Substitutions in an antibody Fv modelled against a Xanthomonadales protein

The target is a carboxypeptidase regulatory-like domain-containing protein from Xanthomonadales.

Target sequence: MLHRRRLATLLLCSVLGAGSAHAQSSTLIGTTSDASTHEPLAGVRMTARGANGGTPTTVATDSSGNYRLTDLAPGTYTLQWDKPGYFTFVRADVQVRPNRTLRVNTELLPMAQSD

Starting Fv, with VH and VL each numbered sequentially: VH: QVQLVQSGAEVKKPGSSVKVSCKASGGPYGNLAIGWVRQAPGQGLEWVGSVIRVLGTTNYARKFQGRVTITADKSSNIAYMELTSLRFEDTAVYYCARALLKITDFDPDKYYAVMDVWGQGTTVTVSS VL: QSALTQPPSASGSPGQSVTISCTGTYNDVEFSDTVSWYQQHAGKVPKLMIFEVNKRASGVPDRFSGSKSGNTASLTVSGLQAEDEADYYCSSSDPNTGTTVFGGGTKLTVL

Co-folded model of the target and the binder:
């Protein structure tokens, strides 16, 4: 799968049927927080799997609960969030458009009060 | 908070079918996965099956394979359980429940479920 | 027949501790870390009490605890109270097939 860079434009050259395309680069960003406390969650693994197959791409949230996944090809994705101590959250049918940044914020439900 | 509201009681004849609905409201986890459990009069809990709506996965107890269909409406927060070729022993209260999942990868066969929020139950009586 | 075996009944006096067992067979429903316990009062819907063997669901008192040893899980109710009189079901999920089974249930009587 060709990951898209933060290129602003797909350029087509129309010289006698010849075309050129810019690499398309789409980005997913968002925050992940605890559904009960609303505090940001670090170390949450977000996995993006394209409907057309290929290797899933995984990133983790930072200390402020933010994640950023760059160089995505356009298409339909299933997104999955995982963290120890939290139930899995999944969002299907996420449409990633060419050369766009999409924000998907989530809250994860804690499995138990562990202390 | 998440609430599950089920359709009303049904009286059915042997050999017919029943379709019970379960509407989830009050949060995003309520629409991810729904489990179905029944309880015949004076008997214990019996798992019927489940749907993981976002993954398109259904699983049925072996006992019900071929007679049960569990679905979720794409345009609403409603799941359905349909049981066909009804018998007298299918008389039971049918519960839906929110299934919270732990999935270790995108393999829909690698999860476990916890049913923490239950619907009020739908009584299905099969009689002639 | 359930693949999880529970005693059909258990009893205790107020203030005592009662343990309810749940034993898996050596088949497709072998015990894992996915054991849950559900409480059901007569005429009421089931309520999740314990999951992942020993984790209490929200709002469940400390006097309910769970454990597992080998192929047997246990629910212990300490400081038994009258409102603990109910049916108790263990449950296990098979992560490889996505299926769930329940034990046959235990009627707990408070004497």
């Amino acid at each position: 799968m060709l990951h898209r860079r933060r290129l602003a434009t797909l350029l087509l050259c129309s010289v006698l049927g010849a075309g050129s395309a810019h690499a398309q680069s789409s980005t997913l960003i968002g925050t992940t927080s605890d559904a009960s406390t609303h505090e940001p969650l670090a170390g949450v693994r977000m996995t993006a799997r394209g409907a057309n197959g290929g290797t899933p791409t995984t990133v983790a949230t930072d200390s402020s609960g933010n994640y950023r996944l760059t160089d995505l090809a356009p298409g339909t994705y299933t997104l999955q969030w995982d963290k120890p101590g939290y139930f899995t959250f999944v969002r299907a049918d996420v449409q990633v458009r060419p050369n766009r940044t999409l924000r998907v914020n989530t809250e994860l439900l804690p499995m138990a009060q562990s202390d | 908070q998440v609430q599950l509201v089920q359709s009303g009681a049904e009286v059915k004849k042997p050999g017919s079918s029943v379709k019970v609905s379960c509407k989830a409201s009050g949060g995003p986890y309520g629409n991810l996965a729904i489990g179905w459990v029944r309880q015949a009069p004076g008997q214990g809990l019996e798992w019927v099956g489940s749907v993981i709506r976002v993954l398109g996965t259904t699983n049925y107890a072996r006992k019900f394979q071929g007679r049960v269909t569990i679905t979720a409406d794409k345009s609403s927060n409603i799941a359905y359980m349909e049981l066909t070729s009804l018998r007298f022993e299918d008389t039971a209260v049918y519960y839906c429940a929110r299934a919270l999942l732990k999935i270790t990868d995108f393999d829909p066969d690698k999860y476990y479920a916890v049913m923490d929020v239950w619907g009020q139950g739908t009584t299905v009586t099969v009689s002639s | 027949q359930s693949a999880l075996t529970q005693p059909p009944s258990a009893s205790g006096s107020p203030g005592q501790s009662v343990t309810i067992s749940c034993t898996g067979t050596y088949n497709d429903v072998e015990f894992s870390d996915t054991v849950s316990w559900y409480q059901q009062h007569a005429g009421k819907v089931p309520k999740l009490m314990i999951f992942e063997v020993n984790k209490r669901a929200s709002g469940v008192p400390d006097r309910f605890s769970g454990s597992k040893s080998g192929n047997t899980a246990s629910l212990t109710v300490s400081g038994l109270q009258a409102e603990d009189e109910a049916d108790y079901y263990c449950s296990s999920s098979d992560p490889n097939t996505g299926t769930t089974v329940f034990g046959g249930g235990t009627k707990l009587t408070v004497l």

All structures and outcomes here come from computer models, and none has been checked in the laboratory.

Mutant 1. We begin with VH G30A, which is predicted to improve binding. Neither glycine nor alanine at this CDR-H1 position holds a steady contact with the target. The gains come elsewhere, as VH I103 settles against target Q80 and VL K55 against target S114. Alanine allows fewer backbone conformations than glycine, so it may steady the loop, though that is an inference. This mutant becomes the template, our name for the best design so far and the basis of each comparison.

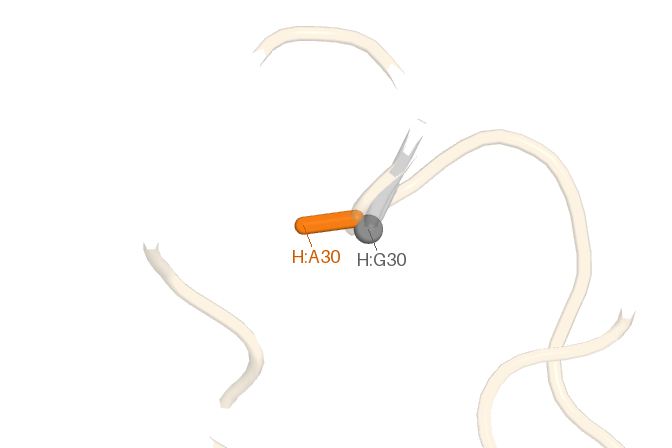
VH G30A, with no target residue near enough to draw; close-ups show the old side chain in gray, the new one in orange and target residues in blue. Dashes in these pictures mark polar contacts in a single prediction; the description keeps to bonds found in a majority of the models.

Mutant 2. With VH Y29V, VH L32I and VL N54S, predicted binding is far weaker. In the template, VH Y29 lies against target F89, L108 and L109 and hydrogen-bonds to the backbone of F87 and L109. VH L32 also rests on target F89, while VL N54 only grazes target S114 and D115. Valine has neither tyrosine's reach nor its hydroxyl, which makes it a suspect. But the model cannot place this mutant reliably, and we cannot separate the substitutions. We keep the template.

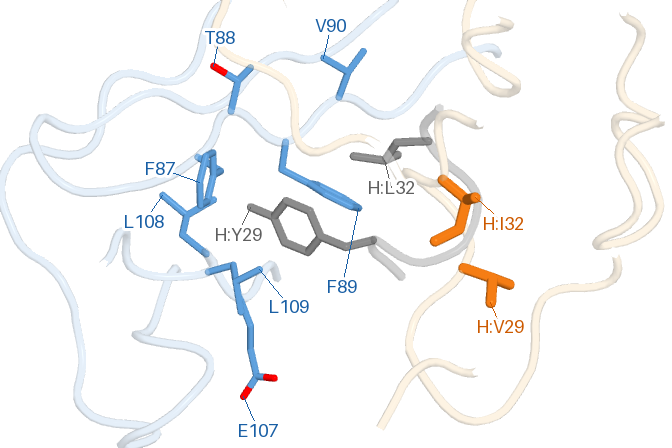
VH Y29V and L32I, laid onto the template's pose, beside target F87, F89, L108 and L109.

Mutant 3. Next come VH R98L, L100I and I103Y, all in CDR-H3, and the mutant ranks far lower. VH R98 only brushes target L109, but VH L100 covers target F87 and L109. VH I103 sits on target Q80 and T88, with its backbone hydrogen-bonded to T88. A bulky tyrosine or a differently branched isoleucine could disturb this fit, although without a dependable pose we can only guess. None is kept.

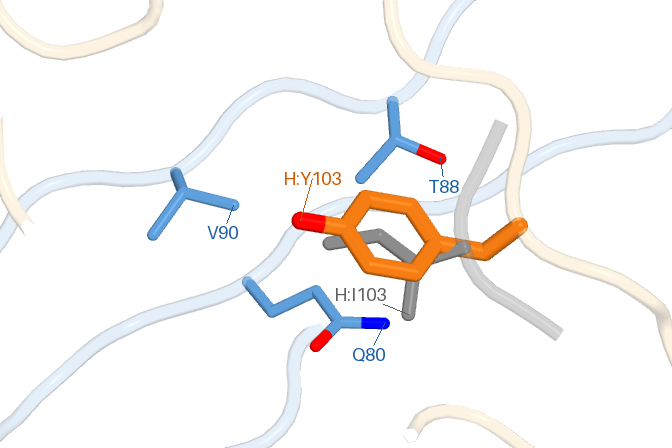
VH I103Y, laid onto the template's pose, near target Q80, T88 and V90.

Mutant 4. This one combines VH Y29F, L32K and L100I with VL A57L, and the predicted effect is strongly negative. Phenylalanine keeps the ring of VH Y29 but lacks the hydroxyl that can bond to the target's backbone. Lysine brings a charge to where VH L32 meets the nonpolar target F89. VH L100I appears again, and VL A57 has only a glancing contact with target A112. No trustworthy pose emerges to tell us which matters, and the template stays.

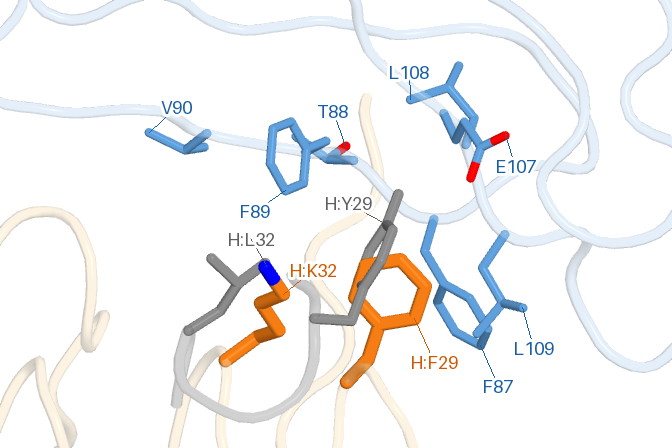
VH Y29F and L32K, with target F87, F89, L108 and L109.

Mutant 5. VH R53P, VH L55F and VL T34Y together leave predicted binding about the same. In CDR-H2, the larger VH F55 rests on target V90, which leucine scarcely reaches. VH 53 and VL 34 have no lasting target contact before or after. Meanwhile the pose shifts, and VH I103 and VL K55 lose their contacts with target Q80 and S114, respectively. Gain and loss may cancel, and we stay with the template.

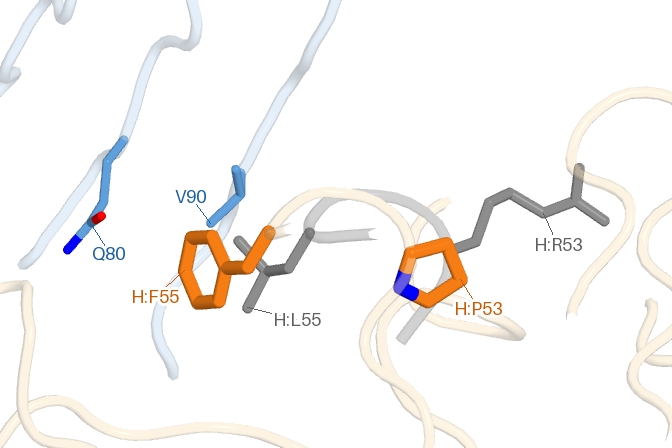
VH L55F and R53P, with target Q80 and V90.

Mutant 6. The combination of VH Y29V, VH Y112S and VL K55L is predicted to impair binding severely. VH V29 keeps none of the tyrosine's packing or hydrogen bonds, and VH S112 loses a faint contact with target M111. VL L55 lies on target M111, where the lysine met S114. The Fv moves, so that VH N31 now touches target F89 while VH P28 leaves it, and VL F51 leaves target A112. Losing the tyrosine's grip is a plausible cause, though it is not isolated. We discard all three.

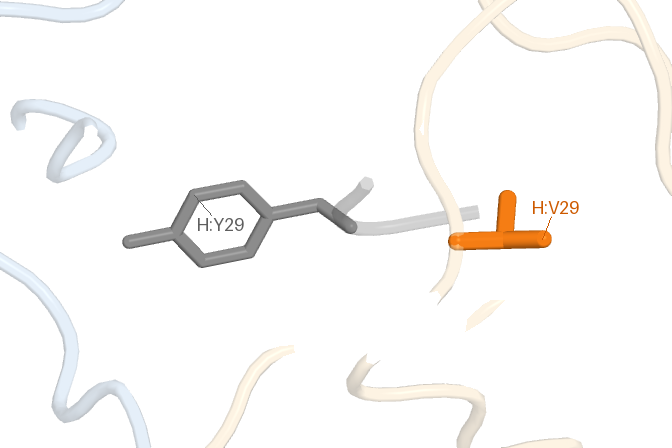
VH Y29V, with the old binder laid onto the new pose and no target residue close enough to draw.

Mutant 7. Now take VH Y29K and K102F with VL N54L and A57V: this is predicted to bind much worse. Besides removing the VH Y29 ring, it replaces VH K102, which lies along target M111 and hydrogen-bonds to the backbone of K83 and Y86. Lysine's amino group suits backbone carbonyls, and a phenylalanine side chain cannot donate such bonds. The two VL positions barely reach the target. The model finds no convincing pose, so the cause remains open and the template stands.

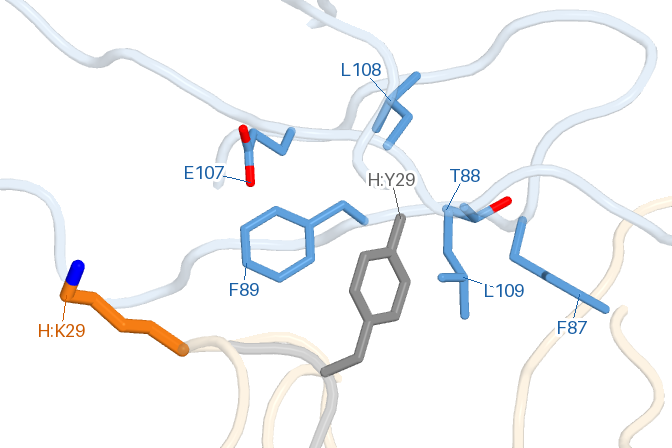
VH Y29K, laid onto the template's pose, near target F87, F89, E107 and L109.

Mutant 8. Here we have VH L55F, VH L101I and VL T34Y, and the mutant ranks higher. VH F55 again packs against target V90, and VL Y34 again has no steady contact. VH I101 preserves the leucine's backbone-to-backbone hydrogen bond with target T88. Compare mutant 5, which has VH R53P in place of L101I. Either isoleucine helps, perhaps by favoring an extended backbone, or proline cancels a benefit from the shared substitutions. All three enter the new template.

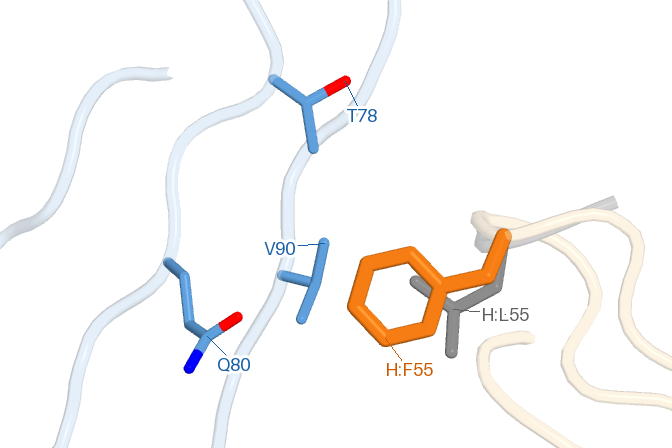
VH L55F, with target T78, Q80 and V90.

Mutant 9. For VH Y29W, R98I and F106E, predicted binding is much weaker. Tryptophan, though aromatic, retains none of the contacts of VH Y29, and VH I98 loses arginine's light touch on target L109. VH F106 packs on target R45 and bonds through its backbone to R49. We might expect glutamate to suit those arginines, yet it engages neither. The pose also shifts, pulling VH P108 off target R49 and bringing VL D62 near the like-charged target D115. New contacts from VH N31 to target F89 and VH K102 to target F87 apparently do not compensate. The template is unchanged.

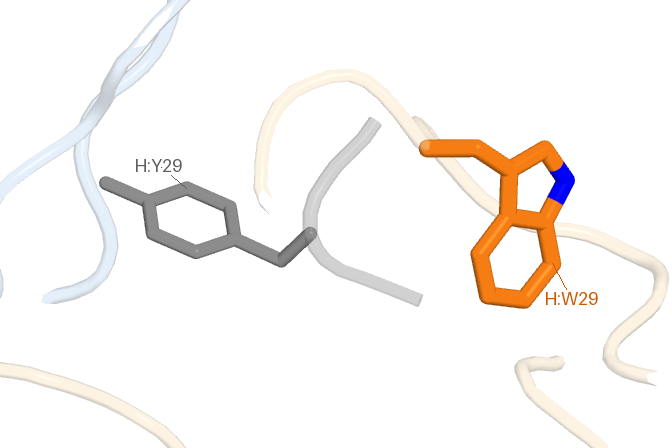
VH Y29W, with the old binder laid onto the new pose and no target residue within drawing range.

Mutant 10. VH P28Y, L100I, I101Q and P108L give a strongly negative predicted effect. The template's VH P28 and P108 rest on target F89 and R49, respectively, and replacing prolines may loosen their loops. VH Q101 could in principle keep the backbone bond to target T88, but the pose is too uncertain to say. Notice that, as in mutants 3 and 4, VH L100I is present, altering the side chain that covers target F87 and L109. Nothing is carried forward.

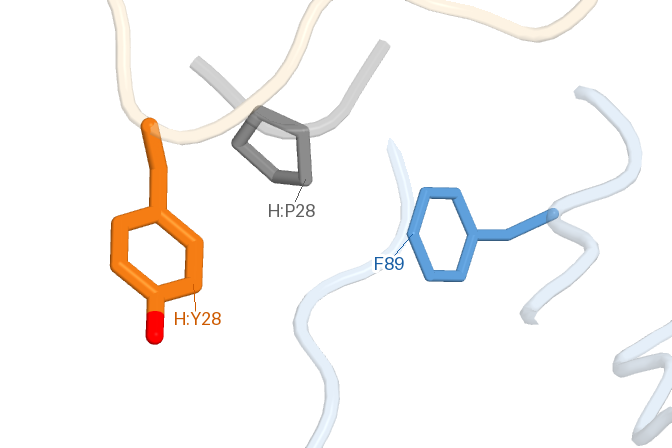
VH P28Y, laid onto the template's pose, beside target F89.

Mutant 11. With VH P28Y, Y29T and L32F plus VL S58T, the design ranks far lower. All three original VH residues touch target F89, and none of their replacements holds a steady target contact. Instead, VH A30 meets target F89 and VH N31 hydrogen-bonds to the backbone of target V90, apparently a poor exchange. VL 58 merely trades a slight touch on target Q113 for one on A112. We retain the template.

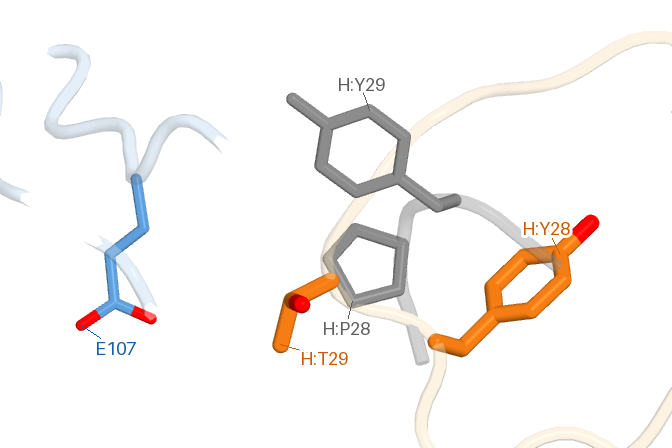
VH Y29T and P28Y, with the old binder laid onto the new pose, near target E107.

Mutant 12. VH Y29R and Y112F, joined by VL F51I and S58Y, make little difference to predicted binding. VH R29 still packs on target F89 and L109, and it hydrogen-bonds to the backbone of E107. Its long side chain and flat, polar tip may imitate tyrosine in part. VH F112 sits more firmly on target M111, framework residue VL I51 keeps contact with target F87 and M111, and VL Y58 has no steady contact. Elsewhere, VH P28 leaves target F89, while VL K55 gains target M111 and VL R56 forms a backbone bond with target Q113. These gains could mask a cost from arginine. The template stays.

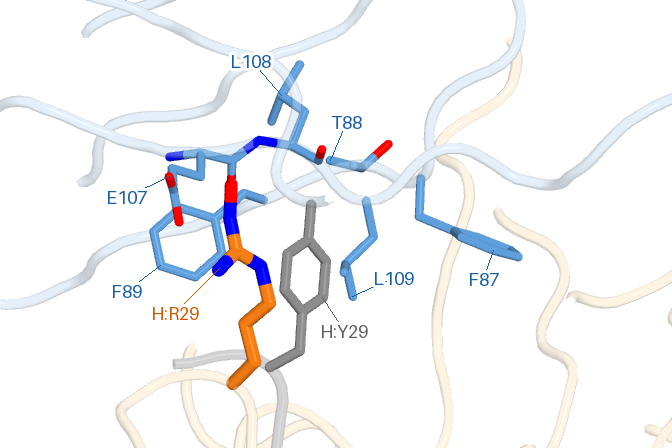
VH Y29R, with target F87, F89, E107 and L109.

Mutant 13. The set VH T104S, VH A113L, VL E30G and VL V35I is predicted to bind better. None of these CDR-H3 and CDR-L1 positions contacts the target steadily, before or after. Around them, VH Y29 swaps its backbone partner from target F87 to E107, VH I101 gains packing on target T88, and VH D105 meets target P84. VH V54 loses target A92, and VH F106 loses target R45. The loops may be better arranged, but the contacts do not clearly explain the gain. All four join the template.

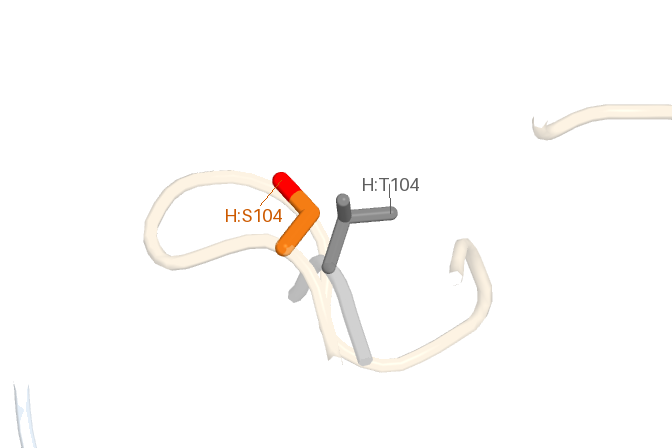
VH T104S, with no target residue near enough to draw.

Mutant 14. VH L100I and D105P with VL F51V and E52L are predicted to impair binding greatly. Valine is much smaller than VL F51, which spans target F87, M111 and A112. Proline constrains the loop where VH D105 meets target P84, and VL E52 only skims target M111. Once more, a mutant with VH L100I has no reliable pose. Branching nearer the backbone may fit poorly against target F87 and L109, but this substitution never appears alone. We keep the template.

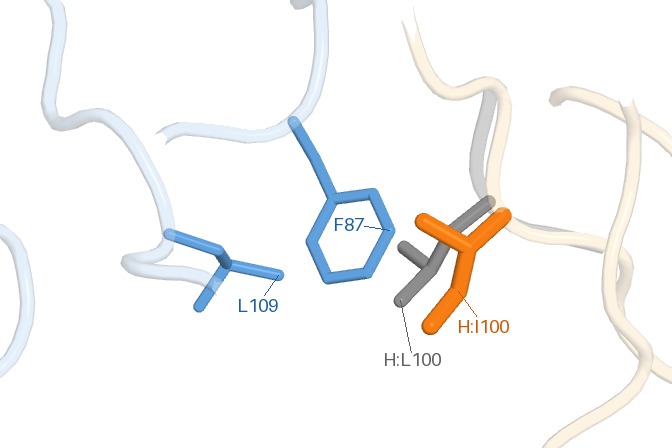
VH L100I, laid onto the template's pose, beside target F87 and L109.

The best design overall is mutant 13, which ranks far higher than the start and has a confidently modelled interface. It carries VH G30A, L55F, L101I, T104S and A113L, with VL E30G, T34Y and V35I.

Final sequence: VH: QVQLVQSGAEVKKPGSSVKVSCKASGGPYANLAIGWVRQAPGQGLEWVGSVIRVFGTTNYARKFQGRVTITADKSSNIAYMELTSLRFEDTAVYYCARALIKISDFDPDKYYLVMDVWGQGTTVTVSS VL: QSALTQPPSASGSPGQSVTISCTGTYNDVGFSDYISWYQQHAGKVPKLMIFEVNKRASGVPDRFSGSKSGNTASLTVSGLQAEDEADYYCSSSDPNTGTTVFGGGTKLTVL

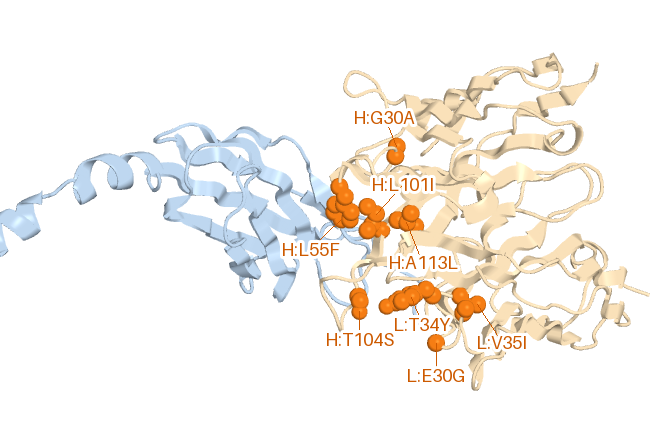
The final complex, with the target pale blue, the binder pale orange and side chains that differ from the start as orange spheres.

So what does this target want? The predictions favor nonpolar cover for its F87, F89, V90, L109 and M111. VH P28, Y29 and L32 gather around target F89, and VH V54 and F55 cover V90. VH L100, VH V114 and VL F51 meet target F87, with isoleucine a possible alternative at VL 51. At the edge, VL K55 lies on target M111 and A112, and VL R56 forms a salt bridge with D115.

The models also favor hydrogen bonds to the target's backbone. VH 29 suits a long side chain that both packs and donates a bond, preferably tyrosine and possibly arginine. VH K102 reaches the backbone of target K83 and Y86, while the backbones of VH I101 and I103 hold target T88.

The predictions argue against other tested replacements of VH Y29, against VH L100I and against rebuilding several core contacts at once, although all that evidence comes from combined substitutions. They favor keeping this core and making modest changes around it, including at loop positions that never steadily touch the target.